# Designing a minibinder against a molecular chaperone from Deefgea

The target is a molecular chaperone from Deefgea; the sequence shown may be one domain of it. The binder is a minibinder of 78 residues.

Target sequence: MQWILTLVIALTSTLLSAGEFSISPIRLDFTSQTKSQAITVSNNGNTPLRIALVLKRWTQDAAANDVYLDAQQDLIYFPRQFELQPQQKQVVRIARKSASQEQESAYRLYFNEQPNSAADSAQSGNVAMVVSFGVPIFIEANPQKIGLEASPMHVEQQTLNFTLSNTGNVTQKMRQIQIGTQGATIQQFDNWYLLPGATRQYHLPLPPNACSDQAQVIKIETDHSNIEQSLNIPLRACKS

Starting binder sequence: MEKILRTLYLGNIKVQVIDLGNGKLRILVYSKGELKKEINVNLDDEEKDIVELKLKIKYQDENEMIDLTITPWKKKKK

The two are predicted to dock like this:
Amino acid sequence: MQWILTLVIALTSTLLSAGEFSISPIRLDFTSQTKSQAITVSNNGNTPLRIALVLKRWTQDAAANDVYLDAQQDLIYFPRQFELQPQQKQVVRIARKSASQEQESAYRLYFNEQPNSAADSAQSGNVAMVVSFGVPIFIEANPQKIGLEASPMHVEQQTLNFTLSNTGNVTQKMRQIQIGTQGATIQQFDNWYLLPGATRQYHLPLPPNACSDQAQVIKIETDHSNIEQSLNIPLRACKS
Amino acid sequence: MEKILRTLYLGNIKVQVIDLGNGKLRILVYSKGELKKEINVNLDDEEKDIVELKLKIKYQDENEMIDLTITPWKKKKK
């Protein structure tokens, strides 16, 4: 009876890695039926990982710029800091403190990596780093009211100009703007979120083929709304 | 010599930070296994008078958005 051992040699080129970790999920939505949720952090690297949590309230100012304020007591979350050895996981539990409200509340929970001198010394190379990752958390209004309004659009110097107002109590996320039926779209935005009650001015470069001798239908798409307007964008507006 | 400093799995998004040597970093953003964004940074840029460097990395696909801050620094030589 002959034993045949097949030795499979897998030759892999490995890069040295100081840190590998995961965070999931990366967005939380609390409905009126949801009192607590969890985020799991996993250390898949070979050095200890230290994380401290910071909760900030998320609002938008009169120009719809993001504003963050310390809000460590607005939600219940545990633990507030932790260390993970290689291959360990930490479940972070987040709970709302209050019953459903008629207004949405938005937060970001920041997962702040702490410096680790021992891990830094164990790495070859000349660069160290830390990361900070903010998980958006929405405490949904009950009942929800969807509302989005656009000012009349106009074109000036090859730029599409308008204002959007979130008149509801649900955060709106931009997806795209379609101009006509010939594939002209705008899909790049500096800020995708428009929080309830916020108003933002838009000054967007026209895409190629947006101009026509005839009126074009312009469609603004968000995750909750669609707005259509007709606009004449003459051919000369795309040439200058 | 290239060295991976961090690999982050943020939902379905993967971010790698690679030390290329000579103060150069490469940041790669993947969604669903596909490279979507590459950022190259040089920490040795003498035109910078910045005491603290923070790199803001934003990425969005149809379902997910990340807002990640990376703060690199040079280690002291032995």
């Amino acid at each position: 009876m002959q034993w045949i051992l097949t030795l499979v040699i897998a030759l892999t080129s490995t890069l040295l890695s100081a840190g590998e970790f995961s965070i999931s999920p990366i967005r939380l939505d609390f409905t009126s039926q949801t009192k607590s949720q969890a985020i799991t952090v996993s250390n898949n690297g070979n050095t200890p990982l230290r994380i401290a949590l910071v909760l900030k309230r998320w609002t938008q100012d009169a120009a719809a710029n993001d504003v963050y304020l310390d809000a460590q007591q607005d939600l219940i979350y545990f633990p507030r800091q932790f260390e993970l050895q290689p291959q360990q996981k930490q479940v972070v539990r987040i709970a709302r403190k209050s019953a459903s409200q008629e207004q949405e509340s938005a937060y970001r929970l920041y997962f702040n990596e702490q410096p680790n001198s021992a891990a830094d010394s164990a790495q070859s190379g000349n660069v160290a780093m830390v990361v900070s990752f903010g998980v958006p958390i929405f405490i949904e209004a009950n009942p929800q009211k969807i509302g989005l309004e656009a000012s009349p659009m106009h074109v000036e110097q090859q730029t599409l100009n308008f204002t959007l107002s979130n008149t509801g109590n649900v955060t709106q996320k931009m997806r795209q703007i379609q101009i006509g039926t010939q594939g002209a779209t705008i899909q790049q935005f500096d800020n995708w979120y428009l929080l309830p009650g916020a108003t933002r001015q838009y000054h967007l470069p026209l895409p190629p083929n947006a101009c026509s001798d005839q009126a074009q239908v312009i469609k603004i798409e968000t995750d909750h709304s669609n707005i259509e307007q007709s606009l004449n964008i003459p051919l000369r507006a795309c040439k200058s | 010599m290239e060295k991976i400093l961090r690999t982050l799995y943020l939902g379905n998004i993967k971010v790698q930070v690679i030390d290329l040597g000579n103060g150069k970093l490469r940041i790669l953003v993947y969604s669903k296994g596909e490279l979507k964004k590459e950022i190259n940074v040089n920490l040795d840029d003498e035109e910078k008078d910045i005491v603290e460097l923070k790199l803001k990395i934003k990425y969005q696909d149809e379902n997910e958005m990340i807002d990640l801050t990376i703060t690199p620094w040079k280690k002291k030589k032995k």

Every structure and outcome here is a computer model's reading of the interface, not a laboratory measurement, so whether any of these designs really binds is unknown.

## The first strand and Trp73

The reference is the starting design, and the first mutant is Arg6Val/Met65Gln. Arg6, on the binder's first strand, lies against the target's Gly19 and Met129, forms a salt bridge with the target's Glu113, and hydrogen-bonds through its side chain to the backbone of Met129. Met65, in the loop before the binder's last strand, rests on the target's Trp192 and Tyr193. Predicted binding is reduced, and the reference stays. Val6 now touches only the target's Phe21, while Gln65 keeps both aromatic neighbors and adds a hydrogen bond to Tyr193. Valine is probably too short to replace what arginine reaches, though the two changes are not separated.

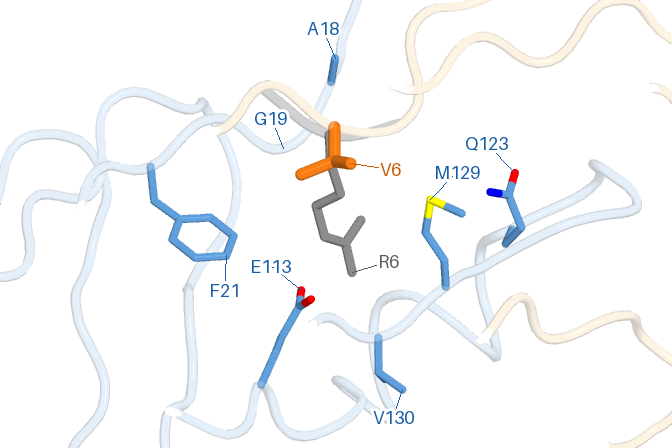
Close-up of Arg6Val, with the old side chain in gray, the new one in orange and the target's residues, including Phe21, Glu113 and Met129, in blue. Each close-up shows one of several predicted models, with close polar atoms joined by dashes; a bond that most other predictions lack is treated as absent in the text.

The next mutant is Thr7Glu/Trp73Lys. Thr7 pairs its backbone with the target's Gly19 and Phe21, and its side chain sits on the target's Glu20. Trp73, on the binder's last strand, pairs its backbone with the target's Ala128 and spreads its ring over Ala128, Met129 and Val130. Again predicted affinity is lower than the reference's. Lys73 keeps the backbone pairing but loses all the side-chain packing, and Glu7 now pairs with Glu20 instead. A likely reason is the loss of tryptophan's broad nonpolar surface, but Glu7 may contribute.

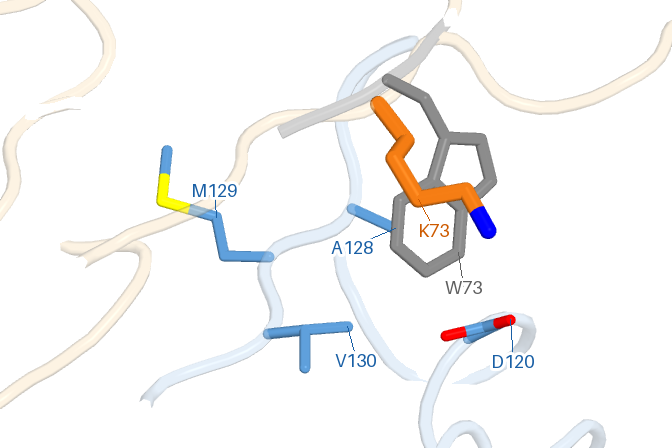
Close-up of Trp73Lys beside the target's Ala128, Met129 and Val130.

Leu10Lys/Trp73Asp returns to Trp73 and adds Leu10, a first-strand residue whose side chain is buried against the target's Ile23 and Phe133. This time predicted binding is sharply reduced. The model no longer places the binder with confidence, so there are no new contacts to interpret. Both changes put a charge where a nonpolar side chain met nonpolar neighbors, which plausibly explains the size of the drop without saying which one matters more.

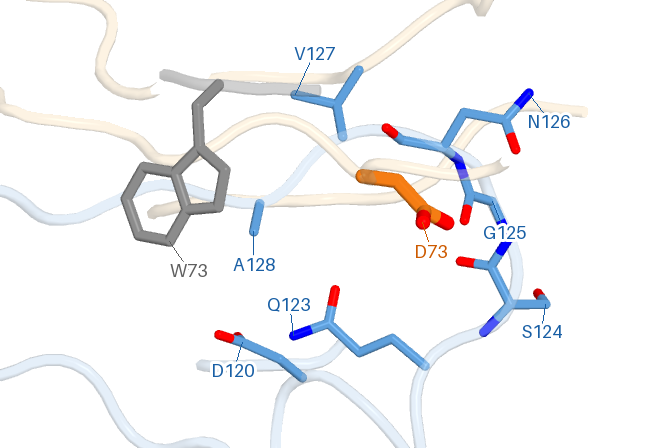
Close-up of Trp73Asp, with the mutant laid onto the earlier design's pose, near the target's Asn126, Val127 and Ala128.

## The last strand, its lysines and the Gly11 loop

In Gln60Asp/Asp67Arg, the first position lies in the loop before the last strand, where Gln60 rests on the target's Trp192. Asp67, near the start of the last strand, only grazes the target's Arg108, Ser132, Phe133 and Gly134. Predicted affinity is far lower, and once more the model finds no placement it trusts. Arg67 would bring positive charge toward the target's Arg108, a possible reason, but Asp60 is changed at the same time and the contacts cannot settle the matter.

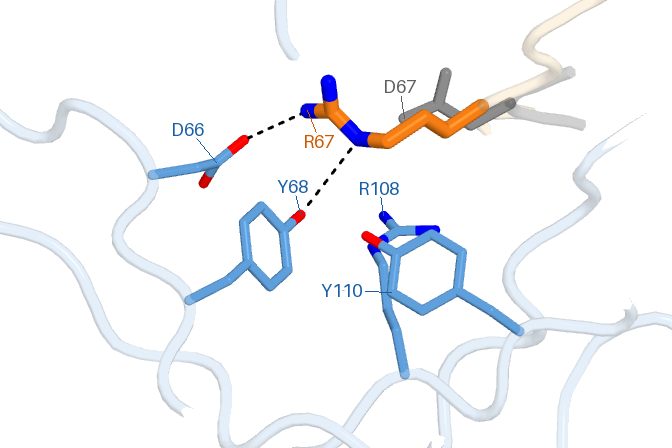
Close-up of Asp67Arg, with the target's Asp66 and Arg108 among the residues drawn.

Pro72Arg/Lys75Gly changes the far end of the last strand. Pro72 makes only slight contact with the target's Val127, Ala128 and Met129. Lys75 does much more: its side chain hydrogen-bonds to the backbone of the target's Asp120, Gln123 and Gly125, its backbone pairs with Asn126, and it packs on Asn126, Val127 and Ala128. Even so, predicted binding is essentially unchanged, and the reference is kept. Arg72 gains a contact with Val127, whereas Gly75 holds no steady contact at all. The lysine's contacts may therefore count for less than their number suggests, unless Arg72 is compensating.

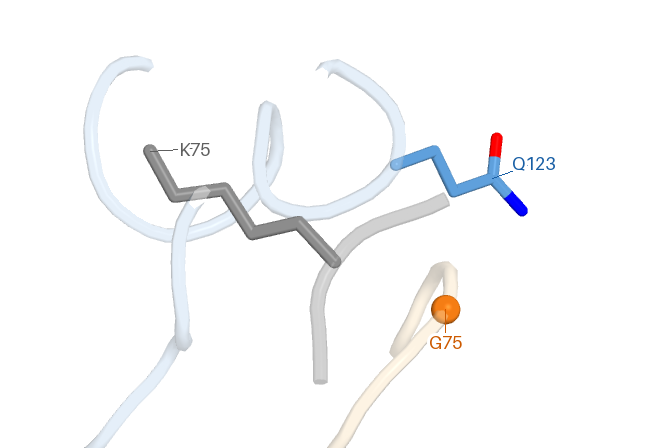
Close-up of Lys75Gly, with the old binder laid onto the new pose, beside the target's Gln123.

Leu10Asp/Gly11Ala comes back to the end of the first strand. Leu10 still covers the target's Ile23 and Phe133, and Gly11, in the loop that follows, pairs its backbone with Ile23. The mutant's predicted binding falls sharply, with no reliable pose. A negative charge facing isoleucine and phenylalanine is the likely problem, as a positive one may be in Leu10Lys, although Gly11Ala is not ruled out.

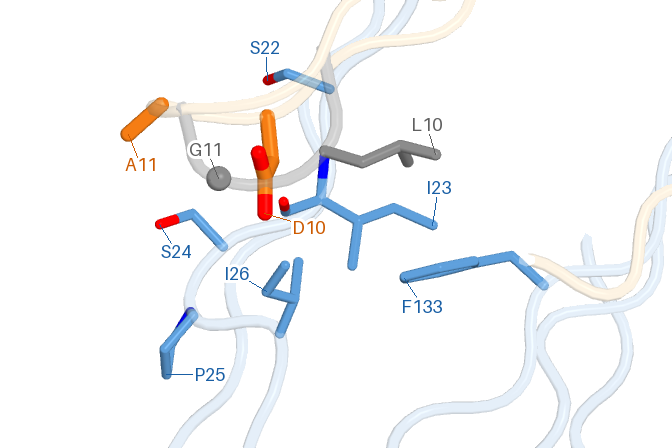
Close-up of Leu10Asp and Gly11Ala, with the mutant laid onto the earlier design's pose, near the target's Ile23, Ile26 and Phe133.

Gly11Ala appears again in Gly11Ala/Leu25Phe, now with Leu10 intact. Leu25, on the binder's third strand, touches the target's Val127. Predicted affinity is lower than the reference's, but the pose survives. Ala11 keeps its backbone pairing with Ile23 and also meets the target's Ile26, while Phe25 reaches both Val127 and Met129. Meanwhile the binder's Leu5, Leu43 and Lys75 all lose Val127. The larger phenylalanine may be crowding these neighbors, but that is only an inference.

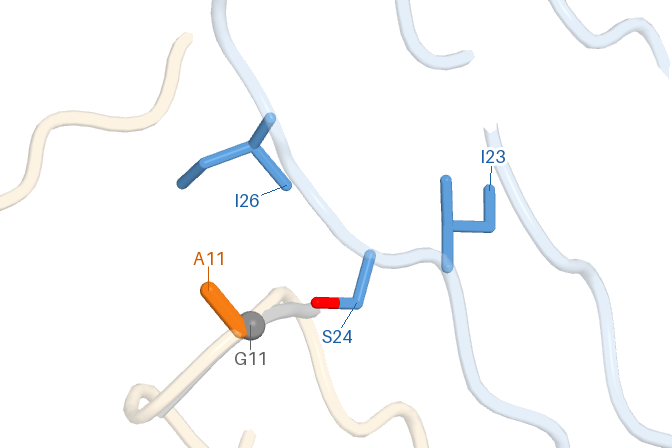
Close-up of Gly11Ala beside the target's Ile23, Ser24 and Ile26.

## The loop before the last strand, and positions 70 and 72

Met65Pro/Pro72Phe revisits two positions. Met65 rests on the target's Trp192 and Tyr193, and Pro72 barely meets the target's Val127, Ala128 and Met129. Predicted binding is improved, and this mutant becomes the reference. Pro65 keeps both aromatic neighbors and adds Lys173; Phe72 now packs on Val127 and Met129. Nearby, the binder's Glu64 gains salt bridges with the target's Arg27 and Lys173. Phenylalanine's larger nonpolar surface is a reasonable part of the explanation, but the pair is never split, so neither change earns the credit alone.

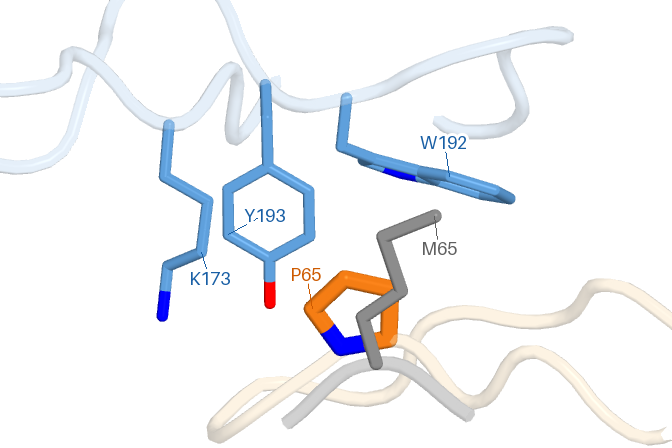
Close-up of Met65Pro beside the target's Lys173, Trp192 and Tyr193.

Ile70Tyr/Phe72Tyr builds on that reference. Both residues are on the last strand: Ile70 packs on the target's Val131, and Phe72 on Val127 and Met129. Predicted binding is reduced, so Ile70 and Phe72 remain. Yet Tyr70 touches Met129 as well as Val131, and Tyr72 keeps both of its predecessor's neighbors. Elsewhere the binder's Leu8 loses Val131 and its Leu25 loses Val127. Tyrosine's polar hydroxyl may suit this nonpolar patch poorly, but the contacts alone do not explain the drop.

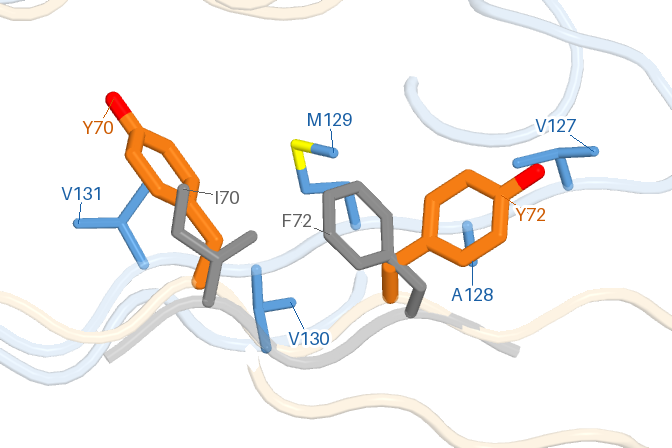
Close-up of Phe72Tyr and Ile70Tyr, with the target's Val127, Met129 and Val131 among the residues drawn.

Asn63Gln/Glu64Met moves into the loop. The backbone of Asn63 hydrogen-bonds to the target's Lys173. Glu64 packs on the target's Ile26 and Arg27, forms salt bridges with Arg27 and Lys173, and hydrogen-bonds to Tyr193. Predicted affinity is about the same as before, and the reference does not move. Gln63 has little more than a passing contact with Lys173, and Met64 keeps the packing but not the charge pairing. Methionine's nonpolar contact may make up for the lost salt bridges, which then would not be essential here.

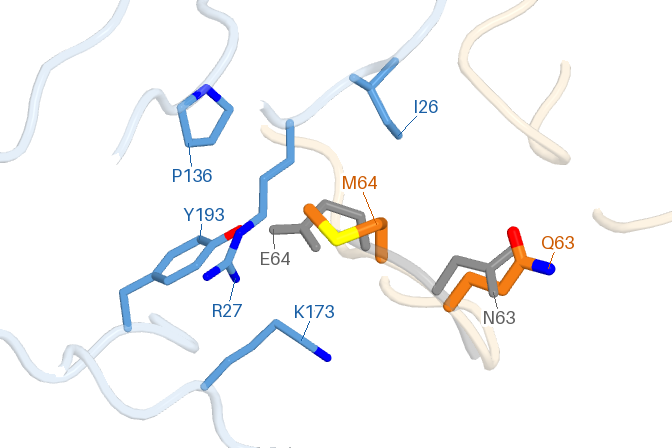
Close-up of Glu64Met and Asn63Gln near the target's Ile26, Arg27, Lys173 and Tyr193.

## Side chains along the first strand and their partners

The mutant Leu5Phe/Asp67Trp enlarges two side chains. Leu5, on the first strand, pairs its backbone with the target's Gly19 and packs on Met129, while Asp67 stays at the fringe near Arg108 and Phe133. No real difference in predicted binding follows, and the reference stands. Phe5 keeps the pairing and spreads over the target's Gln123, Val127 and Met129; Trp67 still makes only marginal contact. The nonpolar patch seems to accept a bigger ring at position 5, though without a predicted gain.

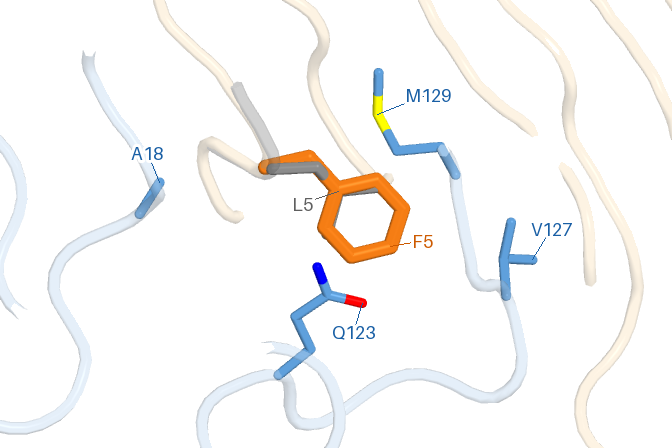
Close-up of Leu5Phe beside the target's Gln123, Val127 and Met129.

Thr7Phe/Lys58Leu pairs the first strand with the fifth. Thr7 sits on the target's Glu20 with its backbone paired to Gly19 and Phe21. Lys58 packs on the target's Trp192 and hydrogen-bonds through its side chain to the backbone of Asp190. Predicted binding comes out unchanged, so neither change is carried forward. Phe7 repeats threonine's contacts, and Leu58 still covers Trp192, while its backbone now hydrogen-bonds to Gln188. The binder's Gln60 trades several hydrogen bonds for one to Gln187. Uncharged side chains of different sizes appear to be tolerated at position 7.

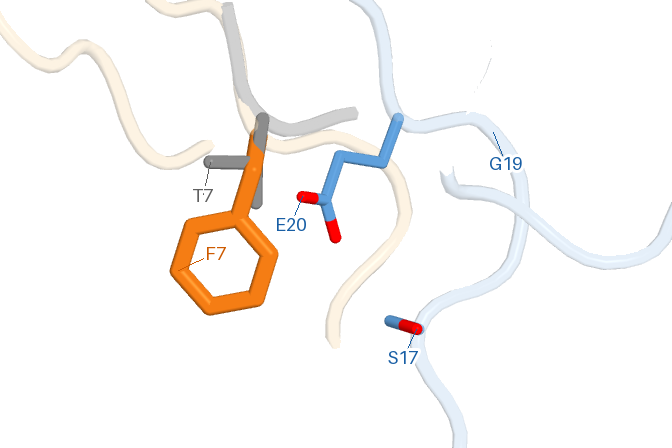
Close-up of Thr7Phe beside the target's Ser17, Gly19 and Glu20.

Thr7Glu/Lys74Val tests glutamate at position 7 a second time, now beside a change at Lys74, a last-strand residue that scarcely meets the target's Asn126. Predicted affinity is lower, and the reference stays. Val74 gains a contact with the target's Val127, but the binder's Lys75 loses its packing on Asn126 and Val127. Glu7 keeps threonine's backbone pairing while holding a negative charge close to the target's Glu20. Like charges repel, a likely reason that also fits the earlier Thr7Glu mutant.

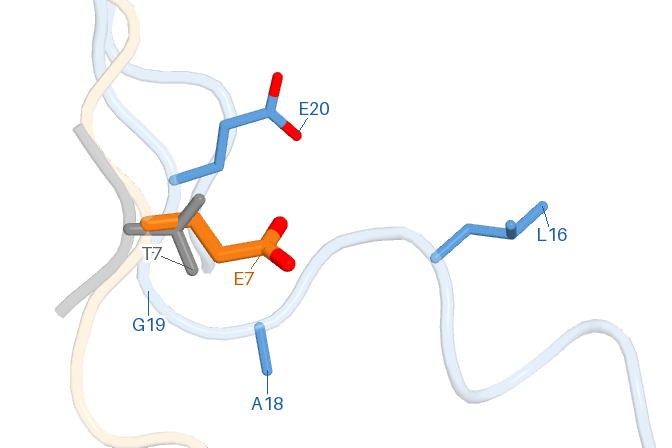
Close-up of Thr7Glu beside the target's Gly19 and Glu20.

In Leu8Met/Lys77Arg, Leu8 is a first-strand residue covering the target's Phe21 and Val131, and Lys77, in the tail after the last strand, hydrogen-bonds to the target's Asn126. Predicted binding holds level with the reference, which is kept. Met8 covers the same two residues, and Arg77 only brushes Asn126. One flexible nonpolar side chain replacing another of similar size probably explains the small effect at position 8.

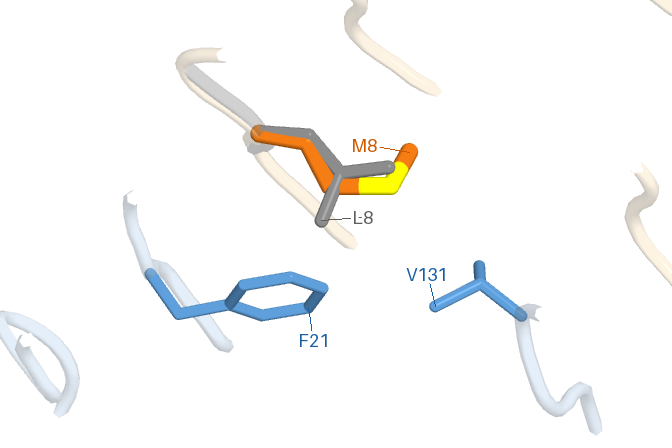
Close-up of Leu8Met beside the target's Phe21 and Val131.

## The middle of the first strand and the edges of the last

Arg6Met/Leu8Ile changes two first-strand neighbors. Arg6 packs on the target's Gly19 and Met129, with its salt bridge to Glu113 and its side-chain hydrogen bond to the backbone of Met129; Leu8 covers Phe21 and Val131. Predicted binding is improved, and this mutant becomes the reference. Met6 gives up the polar contacts but packs on Gly19, Phe21 and Met129, and Ile8 keeps leucine's neighbors. The binder's Leu10 also gains Ile26. A long nonpolar side chain plausibly suits position 6, where the shorter valine reaches less, but Leu8Ile may share in the gain.

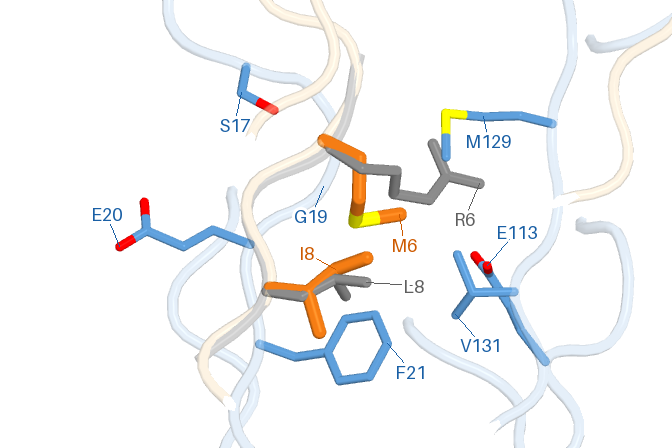
Close-up of Arg6Met and Leu8Ile, with the target's Gly19, Phe21, Glu113, Met129 and Val131 among the residues drawn.

Asp67Glu/Lys77Asn works at the two ends of the last strand. Asp67 barely meets the target's Phe133, and Lys77 packs on the target's Gly125. Predicted affinity does not shift, and the reference remains. Glu67 lies near the target's Asp66, a like charge, and Asn77 has no steady contact, while the binder's Lys75 regains its backbone pairing with Asn126. Both positions sit at the margin, which may be why little changes.

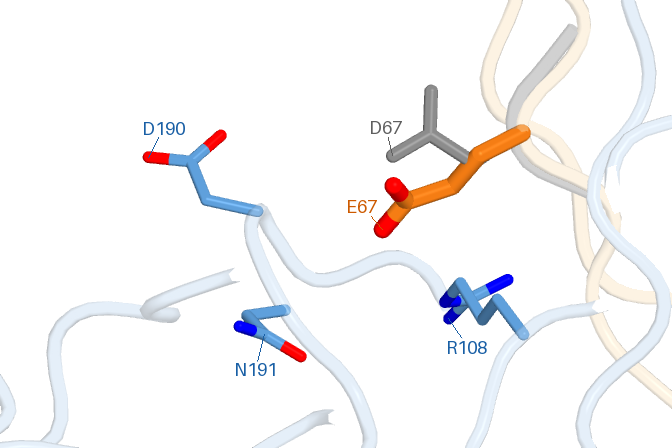
Close-up of Asp67Glu, with the target's Arg108, Asp190 and Asn191 drawn.

Ile8Val/Leu68Gln changes one residue on each strand. Ile8 packs on the target's Phe21 and Val131, and Leu68, on the last strand, packs on Phe133. Predicted binding is sharply reduced, and the reference keeps both residues. Val8 still touches Phe21 and Val131, but Gln68 has only slight contact with Val131, Ser132 and Phe133. A polar side chain facing phenylalanine is the likelier weakness, though valine's smaller size cannot be excluded.

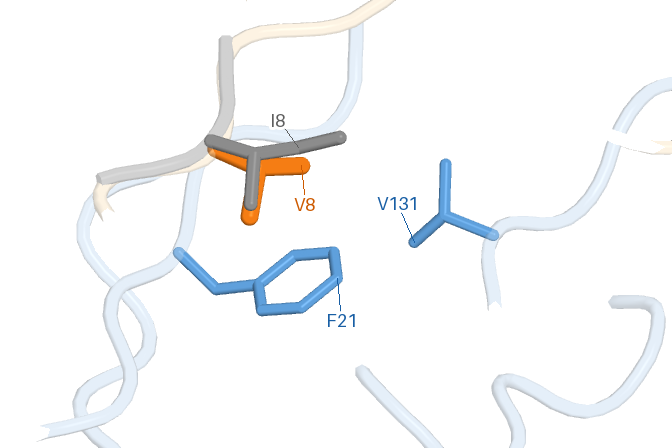
Close-up of Ile8Val beside the target's Phe21 and Val131.

## The final design

The best design overall carries Arg6Met/Leu8Ile on top of Met65Pro/Pro72Phe. Its predicted affinity is far higher than the starting design's, and the model places it with confidence.

Final binder sequence: MEKILMTIYLGNIKVQVIDLGNGKLRILVYSKGELKKEINVNLDDEEKDIVELKLKIKYQDENEPIDLTITFWKKKKK

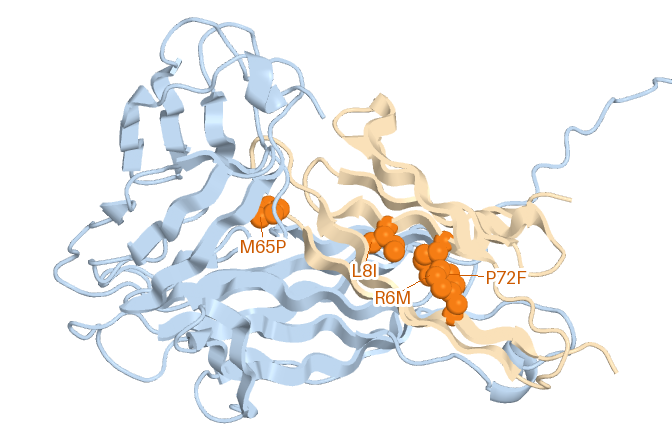
The whole final complex, with the target in pale blue, the binder in pale orange and the side chains that differ from the start as orange spheres.

## What this target wants from a binder

The predictions favor two binder strands that pair with the target's backbone, the first along Gly19 to Ile23 and the last along Ala128 to Ser132, with nonpolar side chains between them. Positions 5, 6, 8 and 10 call for nonpolar residues. Leucine and phenylalanine serve about equally at 5, a long methionine looks better than valine at 6, and leucine, methionine or isoleucine fits at 8. Leucine should stay at 10, where both charged changes accompany a collapse in predicted binding.

On the last strand, tryptophan at 73 and leucine at 68 are worth keeping, and phenylalanine at 72 belongs to an improved pair. In the loop, proline at 65 sits well against Trp192 and Tyr193, while Glu64's salt bridges look helpful but replaceable.

Avoid glutamate at 7, near the target's Glu20, and charge at 10 or 73. Be wary of arginine at 67, although tryptophan and glutamate are tolerated there. Positions 75 and 77 appear forgiving. Since the changes came in pairs, each of these lessons is a lead to test one residue at a time.